Side-chain swaps in a nanobody against a MazG-like nucleotide pyrophosphohydrolase

The target was a MazG-like nucleotide pyrophosphohydrolase from an unclassified Weaselvirus, possibly a single domain of it: MGIDIGQAHWAYGSFHRFRTRLAEAEGIDLNQMEGFQRPIGECARNSWTNDAGEDITILRPFLDHSDCDGELSWQECEQVVDRLAEILNEWAKASESEFDHDVYEGRVLVTEMRACINHKEALEFW

The starting nanobody, numbered sequentially along its chain like the target, was: QVQLVESGGGLVQAGGSLRLSCAASGSVSSDDEMGWYRQAPGKQRELVAAIRGDGGIGYADSVKGRFTLSRDNAKNTVYLQMNSLKPEDTAVYYCNVFQGIIYWGQGTQVTVSS

Predicted structure:
């Protein structure tokens, strides 16, 4: 069981971990954001927008998305792809000689996003 | 513009060996990450082995100890030595190079018979 986004694949649970790690690079605790389940009695969830109504991260269309269905438009891919690639490059430098699955699958994802942008096609989640 | 040419695939009996080659040409550097993925019918494409620009090498758990990746920087060519082959190694093997996006080869078939 797993998540497919174009040719990229994460095993069950690994996709949430991937997006959590990605959000941390943006200074965001993904599990505290609105739209996530919280124990009864927890404080209000953090907003995806700041006081000026602006998204707190350019990655929002990817991070604030269903895991296993729906799609990103090519415009949403265009919005997120460069920052995603930048973060993956930083992870690649930090991993030295270790095999980092998130870097390699993330690069497949970047490749798919750029293809979607070029062909003006949506990127589907499975 | 990067072009990749794979060779060395074929039919081999279980326990045998094959050596895959992938020659990269075009705007490619010896510092570019290169590697091999494989895809069996009805399965997801999986990373098999990769060599980083700094020379670090990683392998999938399923091939560790049996497969060896090496690179000839003078030829911009990577080799995958596959020993102790098993029927579950049967797949199309795709060479790749990463330059902002992944460039893929056309693939070479490896078939391991029992």
């Amino acid at each position: 069981m797993g998540i497919d986004i174009g040719q990229a694949h994460w095993a069950y649970g690994s996709f949430h971990r991937f997006r959590t790690r990605l959000a941390e690079a943006e200074g965001i605790d993904l599990n505290q954001m609105e739209g996530f389940q919280r124990p009864i009695g927890e404080c209000a969830r953090n907003s995806w927008t700041n006081d000026a109504g602006e998204d707190i991260t350019i990655l929002r269309p990817f991070l604030d998305h269903s895991d296993c269905d729906g799609e990103l438009s090519w415009q949403e891919c265009e919005q997120v792809v460069d920052r995603l690639a930048e973060i993956l490059n930083e992870w690649a430098k930090a991993s030295e000689s270790e095999f980092d699955h998130d870097v390699y699958e993330g690069r497949v994802l970047v490749t798919e996003m750029r293809a979607c942008i070029n062909h003006k096609e949506a990127l589907e989640f499975w | 513009q990067v072009q990749l040419v794979e060779s060395g695939g074929g039919l081999v009996q279980a326990g045998g060996s094959l050596r895959l080659s992938c020659a990269a040409s075009g705007s490619v550097s010896s510092d570019d990450e290169m590697g091999w993925y494989r895809q069996a019918p009805g399965k997801q494409r999986e990373l098999v082995a990769a060599i980083r620009g700094d020379g670090g090498i990683g392998y999938a758990d399923s091939v560790k100890g049996r497969f060896t990746l090496s690179r000839d920087n003078a030829k911009n060519t990577v080799y995958l030595q596959m020993n102790s082959l098993k029927p579950e190694d049967t797949a199309v093997y795709y060479c790749n190079v990463f330059q902002g996006i992944i460039y893929w080869g056309q693939g070479t078939q490896v078939t391991v018979s029992s």

Every structure and outcome here is a computed prediction, and none was measured in a laboratory.

The first mutant carried Gly100→Asp in the nanobody's CDR3 loop, and the modelled interface deteriorated sharply. Glycine had only grazed Val110 and Arg114 on a target helix. An acid near an arginine might seem a natural match, but the mutant could not be placed reliably, and the contacts did not show why. The starting design was kept.

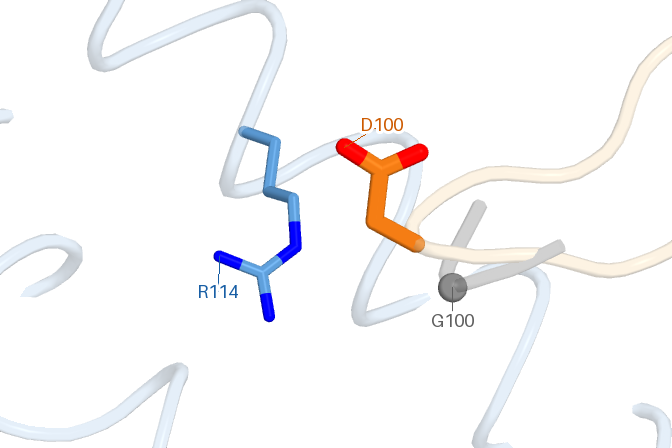
Gly100→Asp beside target Arg114, with the old side chain gray, the new one orange and target residues blue. Dashes in these pictures mark polar contacts in a single prediction; the text follows the consensus of the predictions, so the two can differ.

Gly100→Tyr/Ile102→Arg, both in CDR3, was strongly disfavored by the calculation. Ile102 had packed against target Arg107 and Val108 while its backbone hydrogen-bonded to Thr111. No dependable binding mode remained. The new arginine may have been repelled by Arg107, though the bulky tyrosine could also have been responsible.

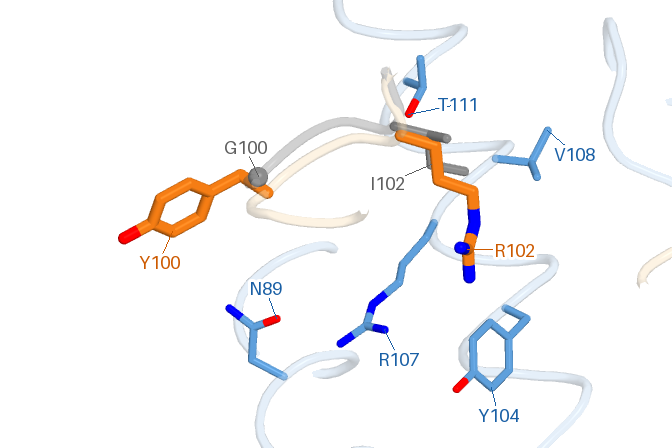
Gly100→Tyr/Ile102→Arg, overlaid on the earlier pose, with target Arg107, Val108 and Thr111.

For Arg52→Lys/Gly56→Lys/Ile57→Thr/Phe98→Tyr, the predicted effect was positive. In CDR2, Arg52 had rested on target Glu96 and hydrogen-bonded to its backbone, whereas lysine only brushed Ala92, Ser95 and Tyr104. Position 56 made no steady contact before or after, and position 57 lost a faint touch on target Ser97. In CDR3, tyrosine lay against target Arg107 as phenylalanine had. The clear gain was elsewhere, a salt bridge from the nanobody's Lys64 to target Glu98. No single swap could be credited, and all four entered the best design so far.

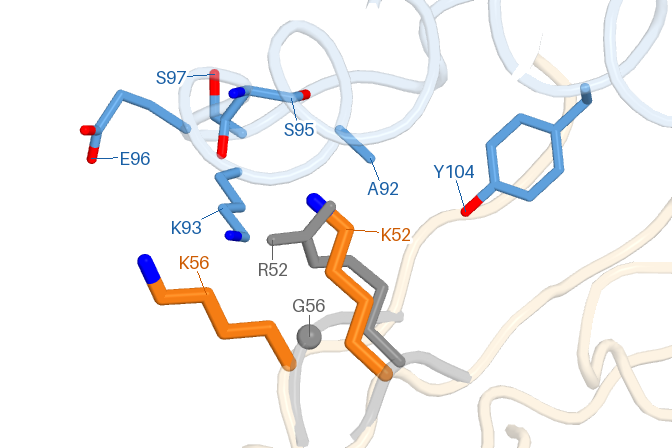
Arg52→Lys and Gly56→Lys near target Ala92, Ser95, Glu96, Ser97 and Tyr104.

With Glu33→Thr/Ala50→Met/Tyr98→Asn/Ile101→Trp, the modelled interface deteriorated greatly. Glu33, in CDR1, had packed against target Tyr104, hydrogen-bonded to it and formed a salt bridge with Arg107. Ala50 had also lain against Tyr104, Tyr98 against Arg107, and Ile101 against Thr111 and Arg114. Removing a charge and a ring while enlarging two contact residues offered several possible reasons why no credible complex emerged.

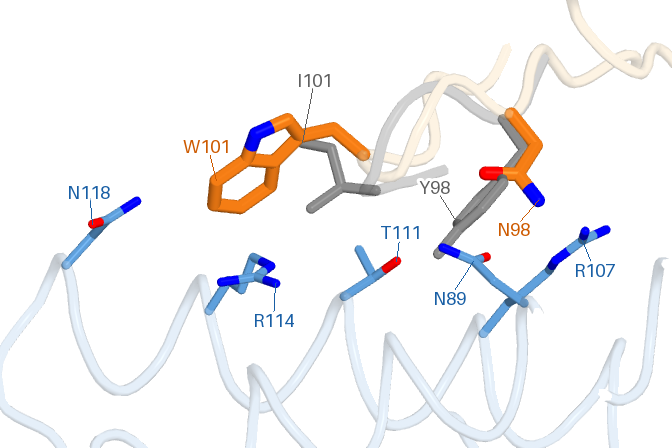
Ile101→Trp and Tyr98→Asn, overlaid on the earlier pose, with target Arg107, Thr111 and Arg114.

Gly100→Asp was tried again, now on the best design so far, and the predicted effect was neutral. Where glycine had skimmed the target, aspartate made a backbone hydrogen bond to Arg114, though no salt bridge. The swap was not kept. Its contrast with the first mutant showed that a swap's outcome can depend on the surrounding sequence.

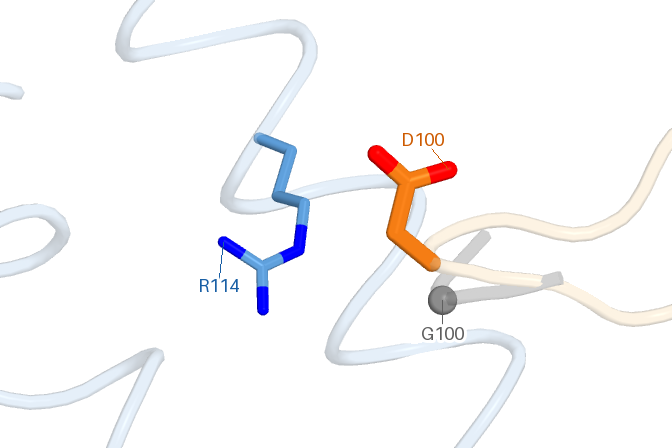
Gly100→Asp beside target Arg114.

Gly58→Val, in CDR2, was favored by the calculation. Glycine had scarcely reached target Phe99, but valine packed against both Ser97 and Phe99, probably filling empty space beside this target loop. Nearby, the nanobody's Lys52 and Thr57 gained hydrogen bonds, to the backbone of target Glu96 and to Ser97 respectively. There were losses too: the Lys64 salt bridge disappeared, as did bonds from framework Arg45 to target Gln7 and Glu105. Close packing apparently outweighed them, and this mutant became the best design so far.

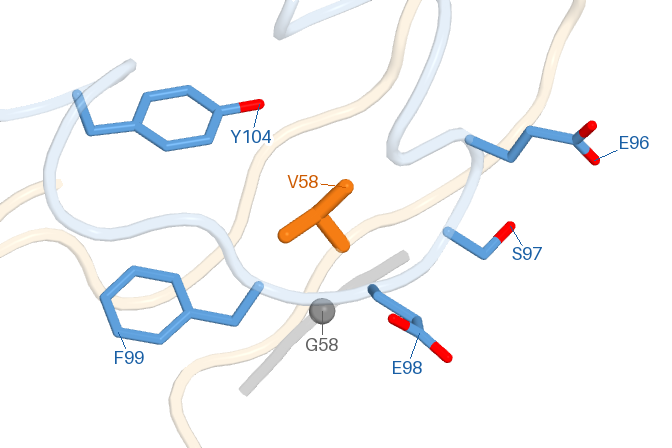
Gly58→Val with target Glu96, Ser97, Glu98, Phe99 and Tyr104.

The predicted effect of Tyr59→Glu/Tyr98→His/Gly100→Asn/Ile102→Pro was strongly negative. Tyr59, in CDR2, had hardly touched target Phe99, but the other positions held CDR3 against the helix, with Gly100 now bonding through its backbone to Arg114. The mutant had no trustworthy placement. Proline, which lacks an amide hydrogen and restricts the chain, may have upset the backbone bond from position 102 to target Thr111, although it was only one suspect.

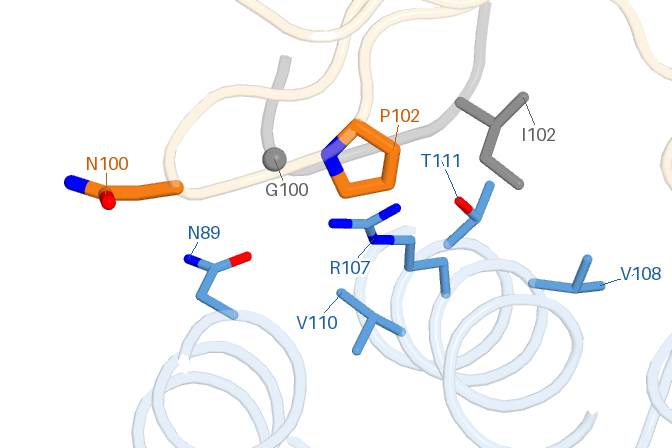
Ile102→Pro and Gly100→Asn near target Arg107, Val108, Val110 and Thr111.

Lys52→Arg/Val58→Phe/Tyr59→Phe/Tyr98→Val was heavily disfavored. Lys52 had been hydrogen-bonding to the backbone of target Ala92 and Glu96, and Val58 had fitted against Ser97 and Phe99. The calculation no longer settled on a complex. Arginine at 52 had been compatible with the starting design, so crowding at 58 or loss of the ring at 98 seemed likelier causes.

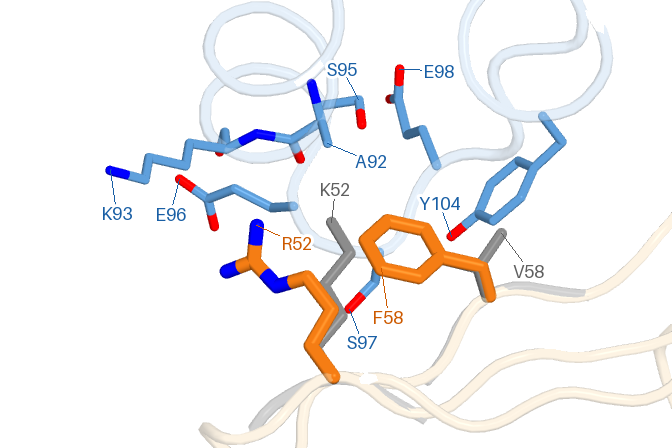
Val58→Phe and Lys52→Arg, overlaid on the earlier pose, with target Ala92, Glu96, Ser97 and Tyr104.

Glu33→Leu/Tyr98→Gln made the modelled interface deteriorate severely. Both original residues had engaged target Arg107, one by charge and the other by packing, and Glu33 had also bonded to Tyr104. Leucine can form neither a salt bridge nor a side-chain hydrogen bond, and glutamine has no ring. Weakening both holds on the arginine plausibly explained why the nanobody's position became uncertain.

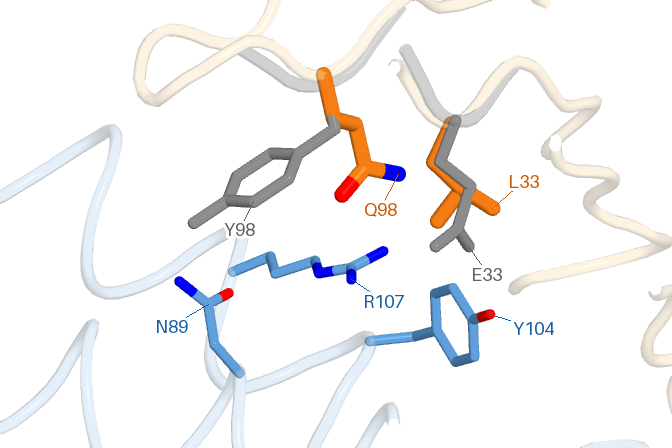
Tyr98→Gln and Glu33→Leu, overlaid on the earlier pose, with target Asn89, Tyr104 and Arg107.

For Gly100→Ser/Ile101→Asn, the predicted effect was negative. Serine preserved the backbone bond to target Arg114. Asparagine still packed against Arg114 but lost isoleucine's contact with Thr111. That lost contact was the more evident explanation, though the swaps were not separated, and neither was kept.

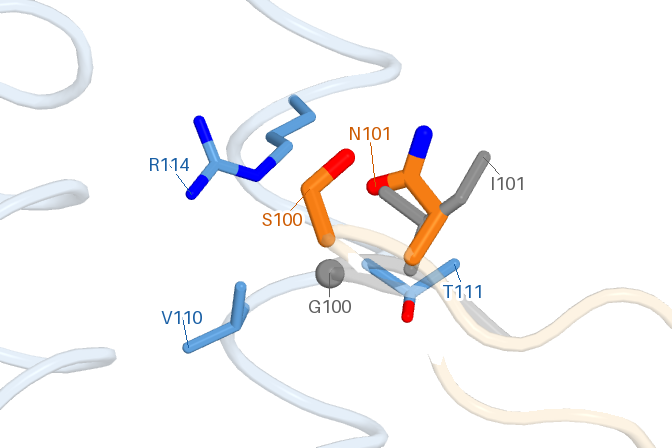
Ile101→Asn and Gly100→Ser with target Val110, Thr111 and Arg114.

Ile102→His was strongly disfavored by the calculation. Isoleucine's packing against target Arg107 and Val108, and its backbone bond to Thr111, gave way to no convincing arrangement at all. Because this swap came alone, it showed that position 102 mattered. A branched, nonpolar side chain probably suited the valine and the arginine's hydrocarbon stem better than a flat, polar ring did.

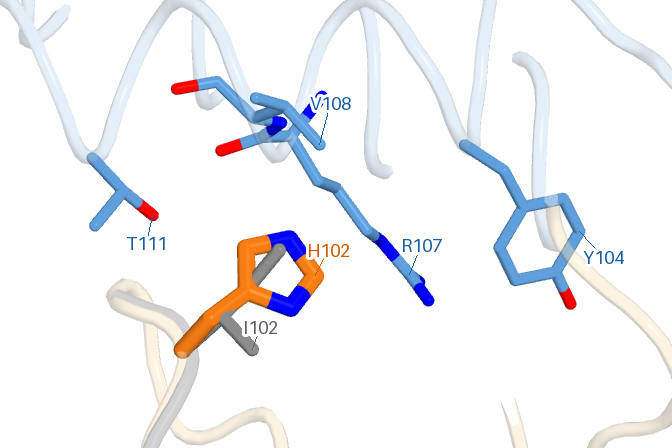
Ile102→His, overlaid on the earlier pose, with target Tyr104, Arg107, Val108 and Thr111.

Gly100→Ala left the modelled interface essentially unchanged. The hydrogen bond to target Arg114 persisted, as might be expected for a bond made by the backbone. The added methyl group brought no new contact, and glycine stayed.

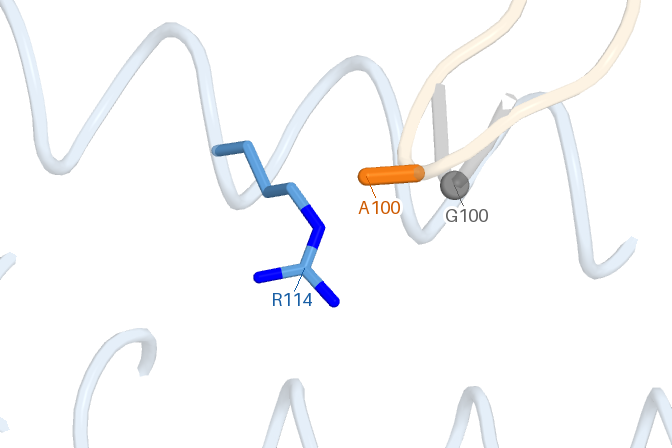
Gly100→Ala beside target Arg114.

Glu33→Trp/Ile101→Tyr had a large negative predicted effect. Tryptophan removed the acid that had paired with target Arg107 and bonded to Tyr104, while tyrosine put a ring where isoleucine had met Thr111 and Arg114. Either the lost charge or the added bulk could have left the mutant without a well-defined place on the target.

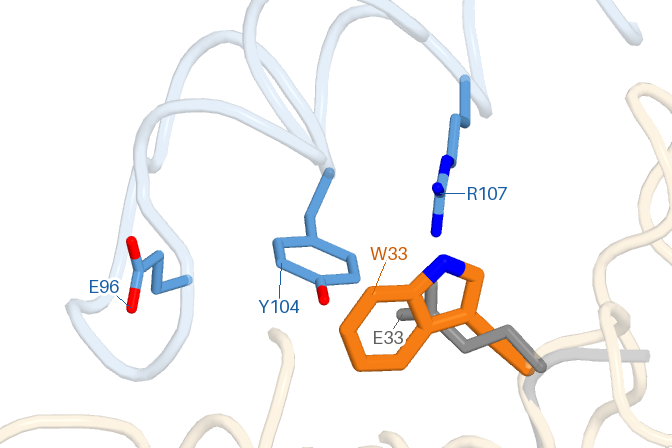
Glu33→Trp, overlaid on the earlier pose, with target Glu96, Tyr104 and Arg107.

With Lys56→His/Ile101→Gln, the modelled interface improved. Lysine had only brushed target Glu96 and Ser97, whereas histidine packed against the first and hydrogen-bonded to the second. The nanobody's Lys52 also gained a hydrogen bond to target Ser95. Glutamine, one carbon longer than asparagine, kept contact with both Thr111 and Arg114, suggesting that reach mattered more at 101 than nonpolar character. The new contacts lay in CDR2, but neither swap was tested alone. Both were carried into the best design so far.

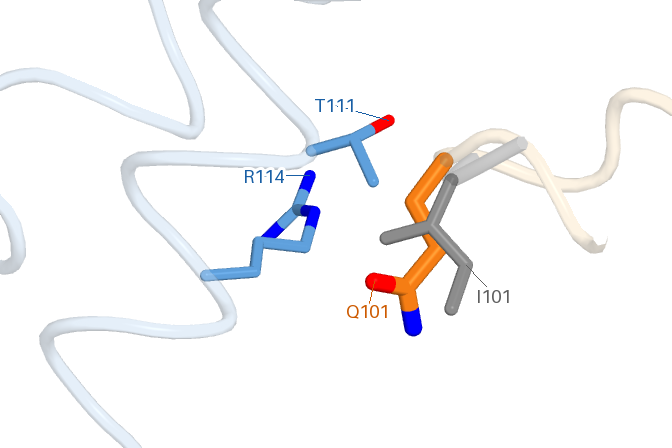
Ile101→Gln with target Thr111 and Arg114.

The calculation strongly disfavored Tyr59→Gln/Ile102→Glu. Tyr59 had made only marginal contact with target Phe99, so suspicion fell mainly on losing isoleucine's packing against Arg107 and Val108. Glutamate might have paired with the arginine, but no reliable complex formed, consistent with a need for nonpolar contact there.

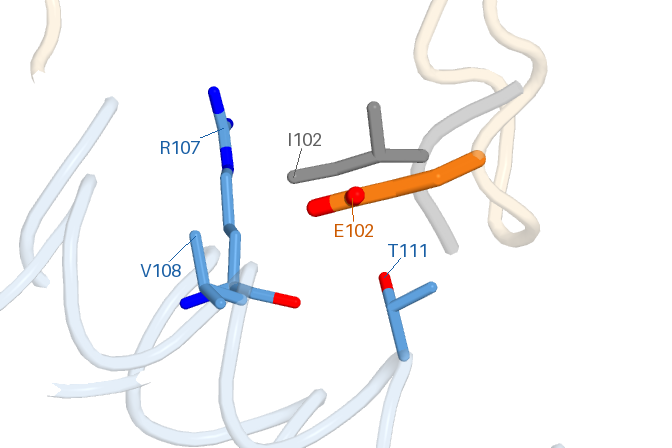
Ile102→Glu, overlaid on the earlier pose, with target Arg107, Val108 and Thr111.

Under Tyr59→Phe/Tyr98→Arg, the modelled interface deteriorated drastically. The first swap merely removed a hydroxyl at the edge of the site. The second replaced the ring lying on target Arg107 with a like charge, the more probable reason that the nanobody could not be positioned with any certainty.

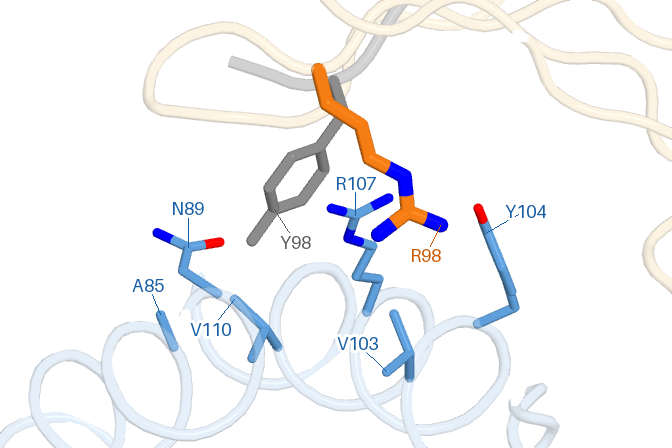
Tyr98→Arg, overlaid on the earlier pose, with target Asn89, Tyr104, Arg107 and Val110.

The predicted effect of Tyr98→Leu was strongly negative. Tyrosine had packed against target Arg107, and this swap alone left no credible binding mode. Nonpolar bulk was evidently not enough. Since only phenylalanine and tyrosine had been tolerated here, the site probably called for a six-membered aromatic ring, whose face can interact favorably with arginine's positive charge.

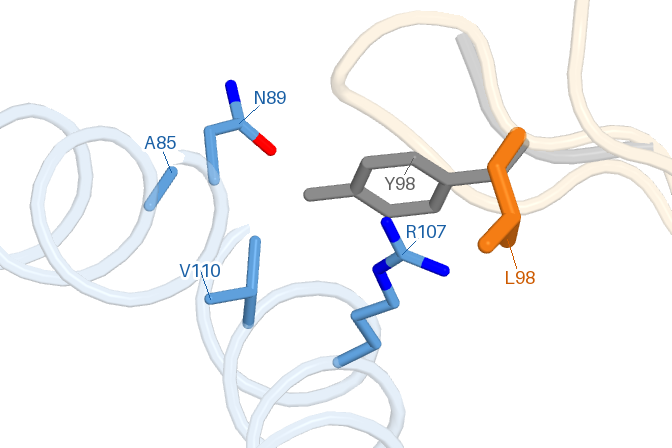
Tyr98→Leu, overlaid on the earlier pose, with target Ala85, Asn89, Arg107 and Val110.

Ala50→His, in CDR2, was neither favored nor disfavored. Histidine packed against target Tyr104 as alanine had, but the nanobody's Glu33 stopped packing on that tyrosine and Thr57 lost its backbone bond to target Ser97. The larger residue seemed to fit at some cost to its neighbors, and alanine was retained.

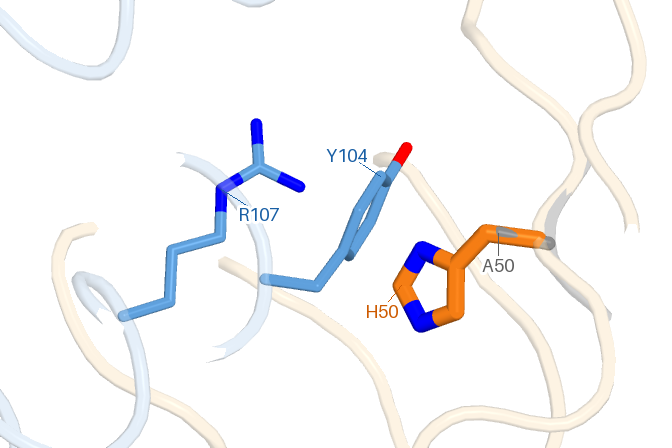
Ala50→His with target Tyr104 and Arg107.

The best design overall carried Arg52→Lys/Gly56→His/Ile57→Thr/Gly58→Val/Phe98→Tyr/Ile101→Gln. Its interface was confidently modelled, and the calculation favored it by a wide margin over the start.

Its sequence was: QVQLVESGGGLVQAGGSLRLSCAASGSVSSDDEMGWYRQAPGKQRELVAAIKGDGHTVYADSVKGRFTLSRDNAKNTVYLQMNSLKPEDTAVYYCNVYQGQIYWGQGTQVTVSS

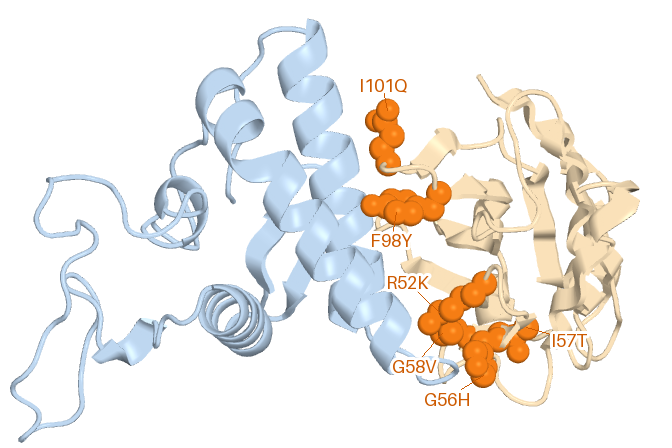
The whole final complex, with the target pale blue, the nanobody pale orange and the side chains that differ from the start as orange spheres.

Along the target helix bearing Arg107, the predictions favored a nanobody with tyrosine or phenylalanine at 98 and isoleucine at 102. Glutamate at 33, which bonded to target Tyr104 and Arg107, also looked worth keeping, although it was never changed alone. Position 101 suited a side chain reaching both Thr111 and Arg114, such as isoleucine or glutamine. Position 100 contributed through its backbone, and glycine was sufficient.

Along the target stretch from Ala92 to Phe99, the predictions favored a compact nonpolar valine at nanobody position 58, the only swap that improved the modelled interface by itself. It was accompanied by hydrogen bonds from Lys52, His56 and the backbone of Thr57. Around target Tyr104, alanine sufficed at 50, supported by framework Leu47 and Tyr37, while framework Gln44 rested on target His9.

The changes to avoid, by these predictions, were losing the six-membered ring at 98 and putting a polar or charged residue at 102. On weaker evidence from combined swaps, the calculation also disfavored proline at 102, removal of the acid at 33 and large rings at 58 or 101.